Student: The target is FAD assembly factor SdhE from Alphaproteobacteria.

Target sequence: MTEEEKMRWFLLRASTVVGERVQHFDDILEDKFFIALESLFFQKEDPLDTKDEEFEDIFRFVTEKLDPEA

Starting nanobody sequence: QVQLQESGGGLVQAGGSLRLSCAVSGSVFLILSTDWYRQAPGKQRELVASLALSGRRDYADSVKGRFTITRDNAKNTVYLQMNSLKPEDTAVYYCHARVLLSVDSFDRYDYWGQGTQVTVSS

Here is the predicted structure of the unmutated complex.
């Protein structure tokens, strides 16, 4: 698969797993979430091997560490 | 560079139908979401319908059951089918998209169309 196709699939999976919850993010949280997604995509040996749990972990990391609910 | 072109607006009698189109042109890698907003004179702009990358569709309560958002990926075009139109639907309708421009980063960009007038007469 091309890098383009891998990135499309990766983002489609992210949208499917956590997208409903991410749609409620303000711009700051969404930026942090996409920065984390970018790091995961480019640092993995095979981004297509990303598990649903890894997307959940990024969502949890962004919401609990960077902007925990008061 | 990236442009959103709305079409399909016009004057229609109450109970009628219109289909709005929003074509995305230019160098776009991936459309993350496409939305329709509307703004009536003297009112705040409101979200009408949205379509996420996953295919999830959401609608404002005031249009649920009457409006349908759909996508033609081959044409990079999103449609808003508006049925059972009411005078209260009279507004300028705006298309909005959030996109990635390249494969080199996950930077997001927002683009808006110029708007298309929908007028529903009683």
């Amino acid at each position: 698969m091309t890098e383009e196709e891998k990135m499309r699939w990766f983002l489609l999976r992210a949208s499917t797993v956590v997208g409903e919850r991410v749609q409620h993010f303000d711009d700051i949280l969404e930026d942090k979430f996409f920065i984390a997604l970018e790091s995961l995509f480019f640092q993995k040996e095979d981004p297509l091997d990303t598990k649903d749990e890894e997307f959940e972990d990024i969502f949890r990391f962004v919401t609990e560490k960077l902007d925990p609910e008061a | 560079q990236v442009q959103l072109q709305e079409s399909g607006g016009g004057l229609v009698q109450a109970g009628g139908s219109l289909r709005l189109s929003c074509a995305v042109s230019g160098s776009v890698f991936l459309i993350l979401s496409t939305d329709w907003y509307r703004q009536a004179p003297g009112k705040q702009r409101e979200l009408v319908a949205s379509l996420a990358l996953s295919g999830r569709r959401d609608y404002a309560d005031s249009v649920k059951g009457r409006f349908t958002i759909t996508r033609d990926n081959a044409k990079n075009t999103v449609y808003l089918q508006m049925n059972s139109l009411k005078p209260e639907d009279t507004a300028v309708y705006y298309c909005h998209a959030r996109v990635l421009l390249s494969v080199d980063s996950f930077d997001r960009y927002d683009y808006w169309g110029q708007g298309t007038q929908v007028t529903v007469s009683s």

Tutor: Every structure and effect on binding here is a model's prediction, presumably a sensible guess but never a measurement.

Student: Numbering straight along each chain, what does Arg57Thr in the binder's CDR2 do?

Tutor: It ranks about level with the starting design, which remains our reference, the best design so far. Neither arginine nor threonine keeps a lasting contact with the target here, which probably explains the indifference.

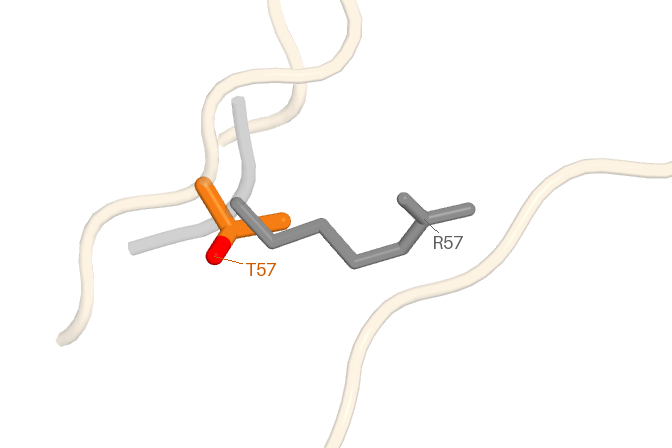
Arg57Thr has no target residue near enough to draw; close-ups show the old side chain in gray, the new in orange and target residues in blue. Only one of the repeated predictions is pictured each time, with dashes for its possible hydrogen bonds; a bond that most other predictions lack is treated as absent in the text.

Student: And next door, Asp58Pro?

Tutor: That design ranks far lower. Asp58 only grazes the target's Gln23, yet with proline the binder cannot be placed reliably. So faint a contact hardly explains it. Proline restricts the backbone and removes its amide hydrogen, so it may distort CDR2.

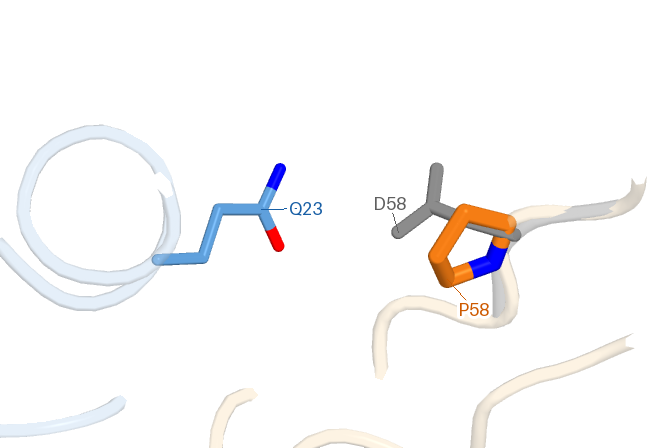
Asp58Pro, overlaid on the reference pose, with target Gln23.

Student: What about Phe106Gln in CDR3?

Tutor: It is predicted to weaken binding greatly. Phe106 nestles among the target's Met7, Phe10, Leu11, Phe34, Leu37, Glu38, Phe41 and Phe42, a mostly hydrophobic patch. Glutamine gives no dependable binding arrangement, plausibly because a polar amide is costly to bury there.

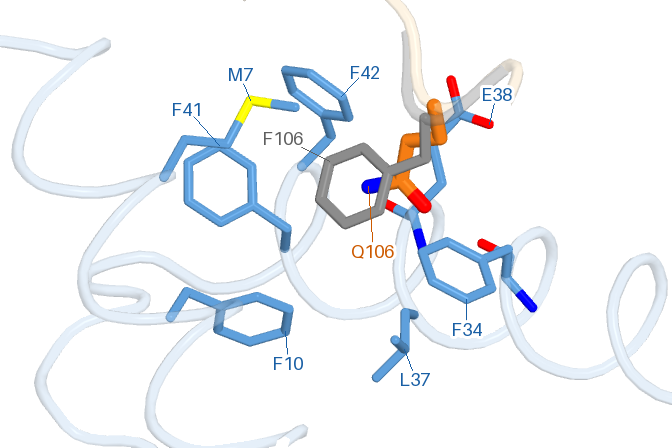
Phe106Gln, overlaid on the reference pose, with target residues including Met7, Phe10, Phe34 and Phe41.

Student: How does Ser105Glu fare in the same loop?

Tutor: By the score it is far inferior. Ser105 just brushes the target's Glu38, and the variant's position is uncertain. Glutamate would bring a negative charge close to another, so repulsion is a reasonable guess.

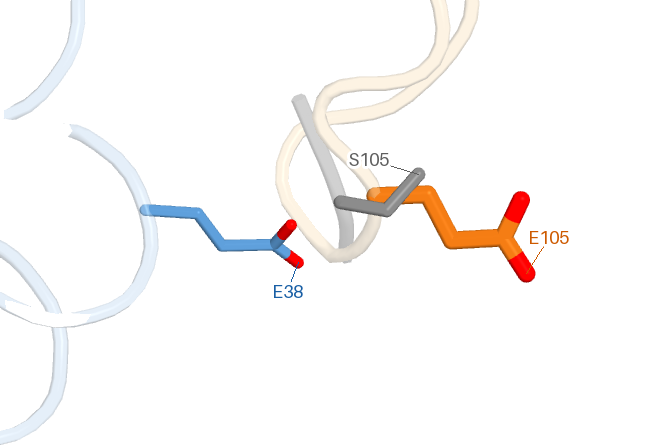
Ser105Glu, overlaid on the reference pose, beside target Glu38.

Student: What happens with Phe106Val?

Tutor: It ranks far below the reference, with no trustworthy placement. Valine is hydrophobic, but probably too short to span the target surface from Met7 to Phe42 as the ring does. Being nonpolar is apparently not enough.

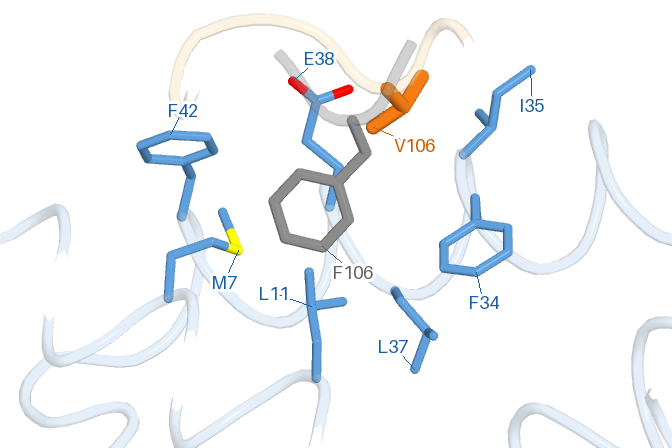
Phe106Val with target residues including Met7, Leu11, Phe34 and Phe42.

Student: And Arg108Ile, further along CDR3?

Tutor: Predicted binding weakens sharply. Arg108 lies against the target's Phe34 and forms salt bridges with its Glu30 and Asp31. Isoleucine cannot pair with those acids, which may be why the complex becomes ill defined.

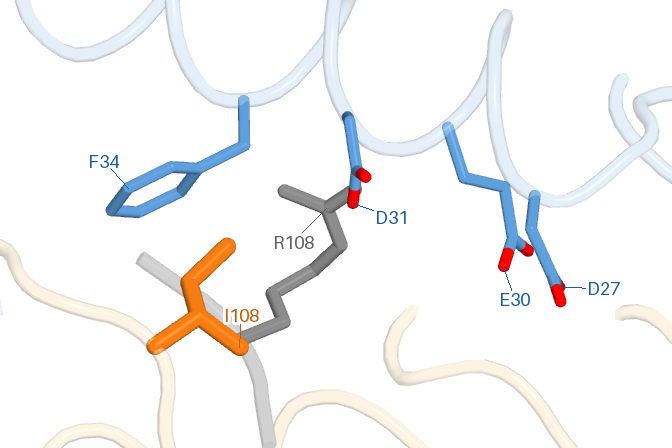
Arg108Ile with target Asp27, Glu30, Asp31 and Phe34.

Student: What does Leu53Ile do in CDR2?

Tutor: This design is far inferior by the score. Leu53 rests against the target's Leu11 and Leu12, whereas the variant finds no convincing fit. Isoleucine is the same size but branches nearer the backbone, so shape seems to matter.

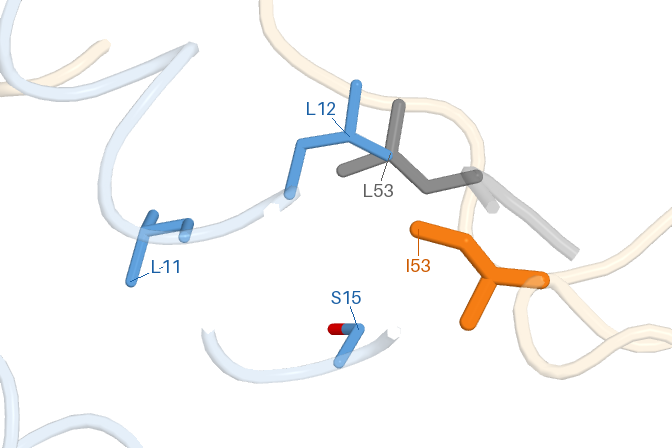
Leu53Ile with target Leu11, Leu12 and Ser15.

Student: And Leu53Phe?

Tutor: It also ranks far lower, and its docking is unresolved. The ring may be too bulky to sit against those target leucines. Together, the changes at 53 suggest a snug site suited to leucine's outline.

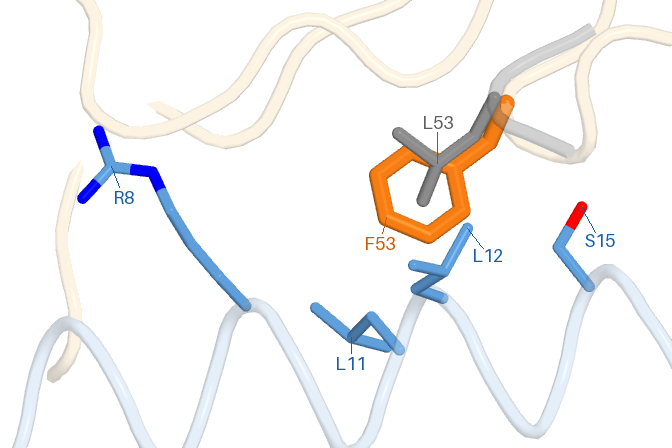
Leu53Phe, overlaid on the reference pose, with target Arg8, Leu11, Leu12 and Ser15.

Student: How about Leu30Trp in CDR1?

Tutor: The change is predicted to weaken binding severely. Leu30 meets the target helix at Arg8 and Leu11. Tryptophan yields no reliable complex, perhaps because its large indole ring holds the loop away from that helix.

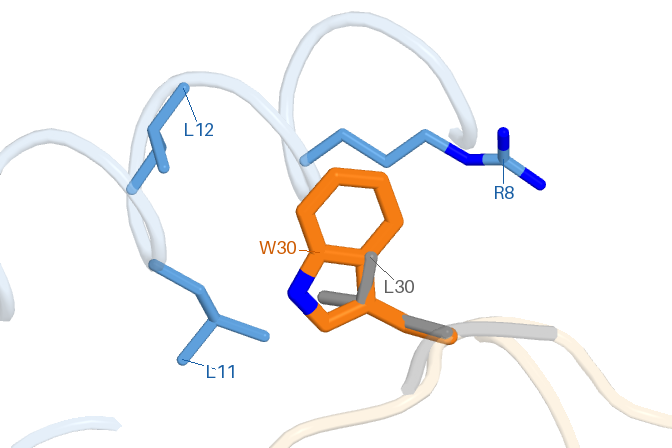
Leu30Trp with target Arg8, Leu11 and Leu12.

Student: Back in CDR3, what comes of Phe106Arg?

Tutor: It ranks far lower, with no settled orientation. Arginine has length, but would carry a charge into the target's nonpolar patch. Glutamine, valine and arginine all lack the broad hydrophobic ring that this site appears to favor.

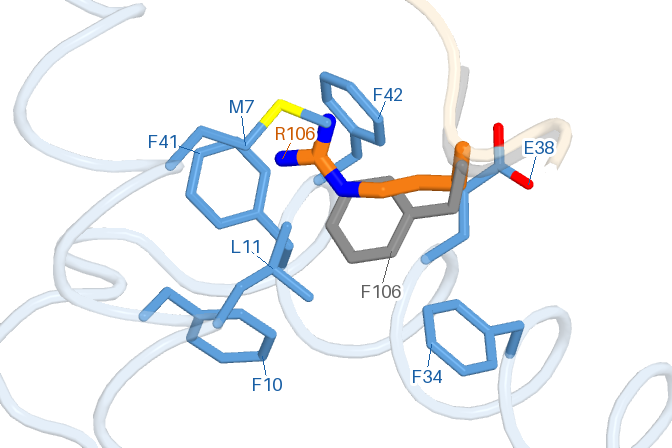
Phe106Arg, overlaid on the reference pose, with target residues including Phe10, Leu11, Phe34 and Glu38.

Student: And Arg108Asn?

Tutor: By the score, that design is much inferior, and where it sits is unclear. Asparagine is polar but short and neutral. Like isoleucine, it cannot replace the salt bridges to the target's Glu30 and Asp31, suggesting a need for charge and reach.

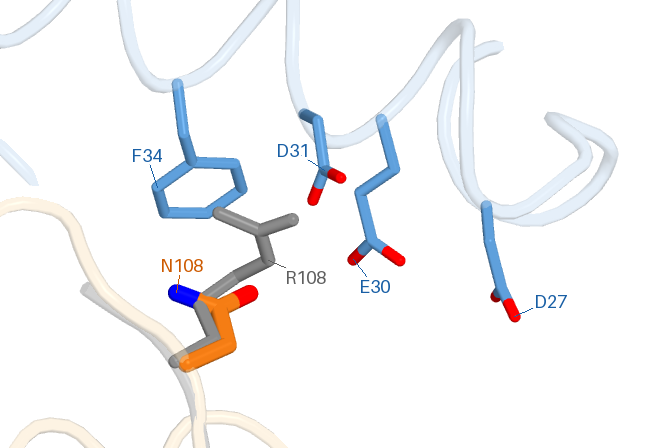
Arg108Asn, overlaid on the reference pose, with target Asp27, Glu30, Asp31 and Phe34.

Student: What does Ser54Thr do in CDR2?

Tutor: It ranks far lower, so the starting design is still the reference. Ser54 sits against the target's Ser15, with a hydrogen bond through the backbone. The threonine design cannot be positioned with confidence. Its extra methyl group might crowd the site, though the contacts alone don't explain so large a drop.

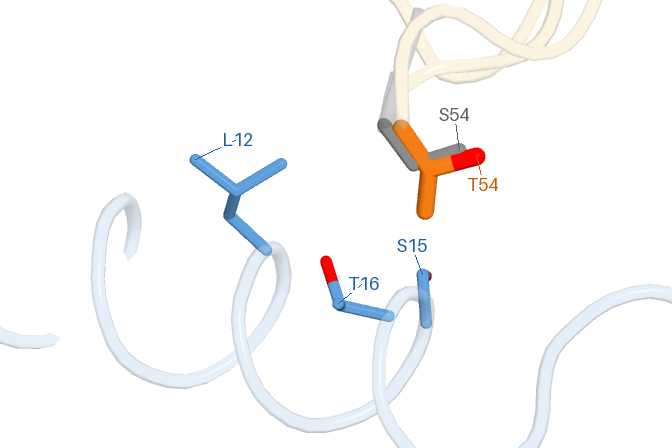
Ser54Thr with target Leu12, Ser15 and Thr16.

Student: How does Leu100Arg in CDR3 fare?

Tutor: It ranks higher and becomes the reference. Leu100 only skims the target's Leu11, while Arg100 forms a salt bridge with the target's Glu38. A little-used hydrophobic side chain gives way to a complementary charge, a likely source of the gain.

The binder also shifts. Its Phe29 now reaches target Leu11, and its Leu30 and Leu53 reach target Phe34. In exchange, Leu53 leaves target Leu11, and Ser54 loses its contact and hydrogen bond with target Ser15. That rearrangement may contribute too.

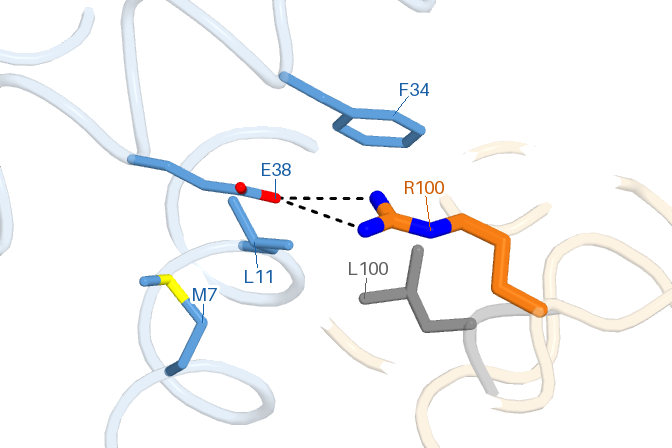
Leu100Arg with target Met7, Leu11, Phe34 and Glu38.

Student: With Arg100 carried forward, what about Arg56Tyr in CDR2?

Tutor: It is predicted to strengthen binding greatly, and the reference now carries both changes. Arg56, which forms a salt bridge with the target's Glu20 in the starting design, instead touches and hydrogen-bonds to the target's Gln23 after the shift. Tyr56 lies against both Glu20 and Gln23, so its flat ring may cover this polar surface better than a flexible arginine. Elsewhere, the binder's Ser54 regains contact with target Ser15, and its Leu30 parts from target Phe34.

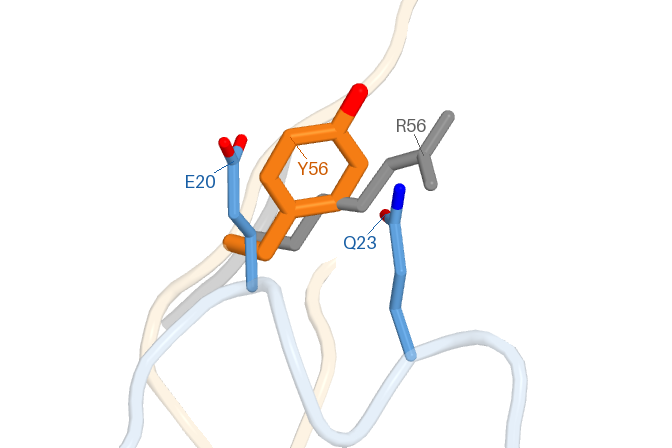
Arg56Tyr with target Glu20 and Gln23.

Student: What if Arg100Leu restores the original residue while Tyr56 stays?

Tutor: That design is far inferior by the score, so Arg100 is kept. The salt bridge to the target's Glu38 disappears, and leucine again scarcely reaches target Leu11. The binder's Leu53 also loses target Phe34, and its Phe106 loses target Asp31 and Ile35.

Some starting contacts return: Ser54's backbone hydrogen bond to target Ser15, Arg98's salt bridge to target Glu30, and Val103's contact with target Glu4. They evidently don't compensate, so Arg100 appears to matter even with Tyr56 present.

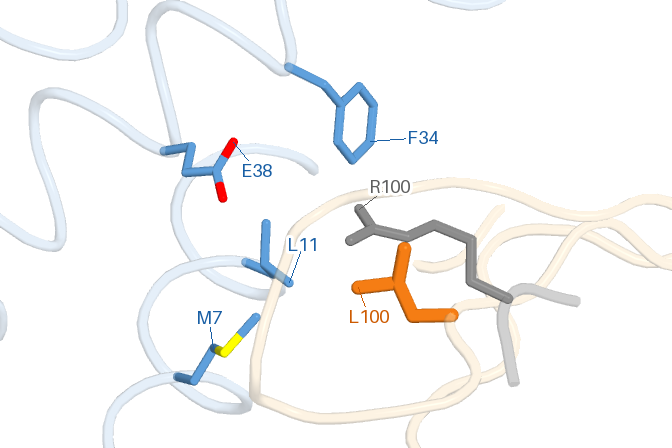
Arg100Leu with target Met7, Leu11, Phe34 and Glu38.

Student: How does Leu30Trp do on this reference?

Tutor: It ranks far lower here too. Leu30 now leans only on the target's Leu11, yet tryptophan again leaves the binder without a credible placement. The same result in both backgrounds suggests there is little room at this position.

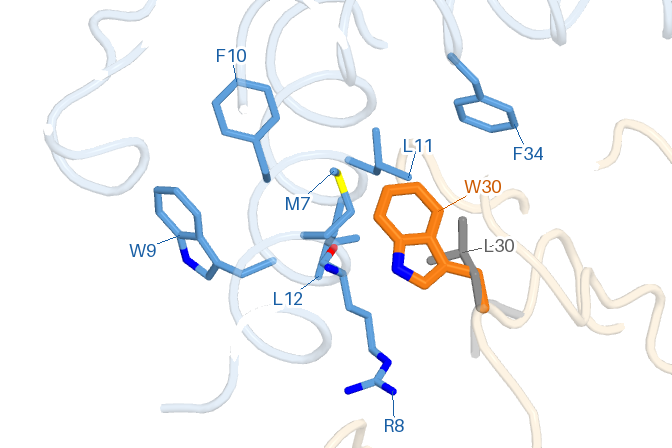
Leu30Trp, overlaid on the reference pose, with target residues including Arg8, Leu11, Leu12 and Phe34.

Student: And Arg108Met in CDR3?

Tutor: The prediction is for much weaker binding, and the change is dropped. In this reference, Arg108 lies along the target's Asp27 and forms salt bridges with Asp27, Glu30 and Asp31. With methionine, no clear binding mode emerges. It is long and flexible but neutral, so lost charge is the simplest explanation for all the replacements at 108.

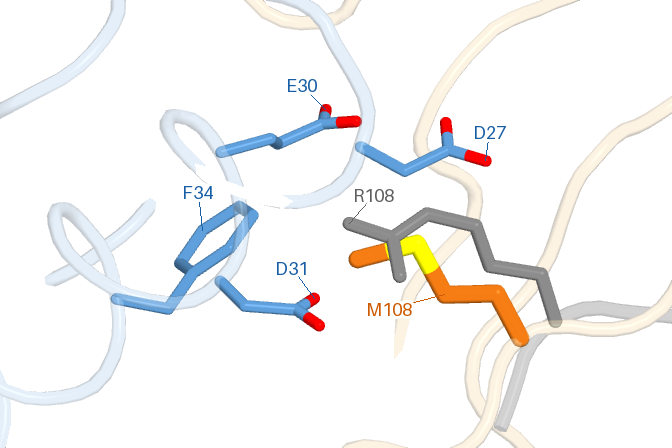
Arg108Met with target Asp27, Glu30, Asp31 and Phe34.

Student: Which design is best overall?

Tutor: The one combining Leu100Arg and Arg56Tyr. It ranks far higher than the start, although its interface is predicted with only moderate confidence.

Its sequence: QVQLQESGGGLVQAGGSLRLSCAVSGSVFLILSTDWYRQAPGKQRELVASLALSGYRDYADSVKGRFTITRDNAKNTVYLQMNSLKPEDTAVYYCHARVRLSVDSFDRYDYWGQGTQVTVSS

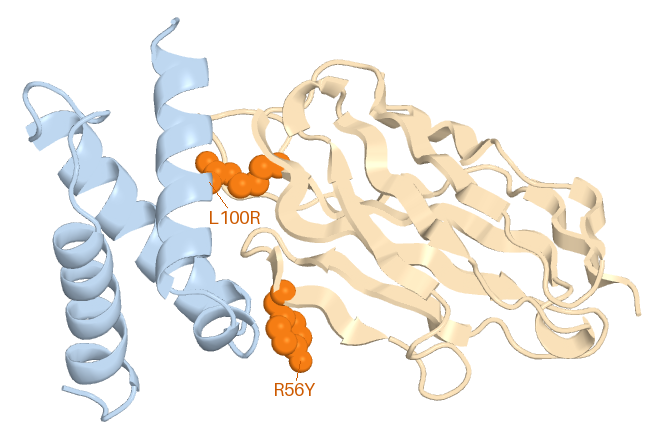
The whole final complex, with the target pale blue, the binder pale orange and the changed side chains, Tyr56 and Arg100, as orange spheres.

Student: So what does this target want from a binder?

Tutor: The predictions favor long, positive side chains in CDR3 facing the target's acids: Arg108 at Asp27, Glu30 and Asp31, and Arg100 at Glu38. They favor an aromatic ring at binder position 106, where phenylalanine finally lies against target Asp31, Phe34, Ile35 and Glu38, and tyrosine at 56, against target Glu20 and Gln23.

Along the target helix bearing Leu11, Leu12 and Ser15, they prefer leucines at binder positions 30 and 53 and a small serine at 54. The binder's Phe29, Leu32 and Arg98 also make contact, but no change tests them.

They disfavor removing the charge at 100 or 108, losing the ring at 106, adding bulk or altering branching at 30, 53 or 54, and placing glutamate at 105 or proline at 58.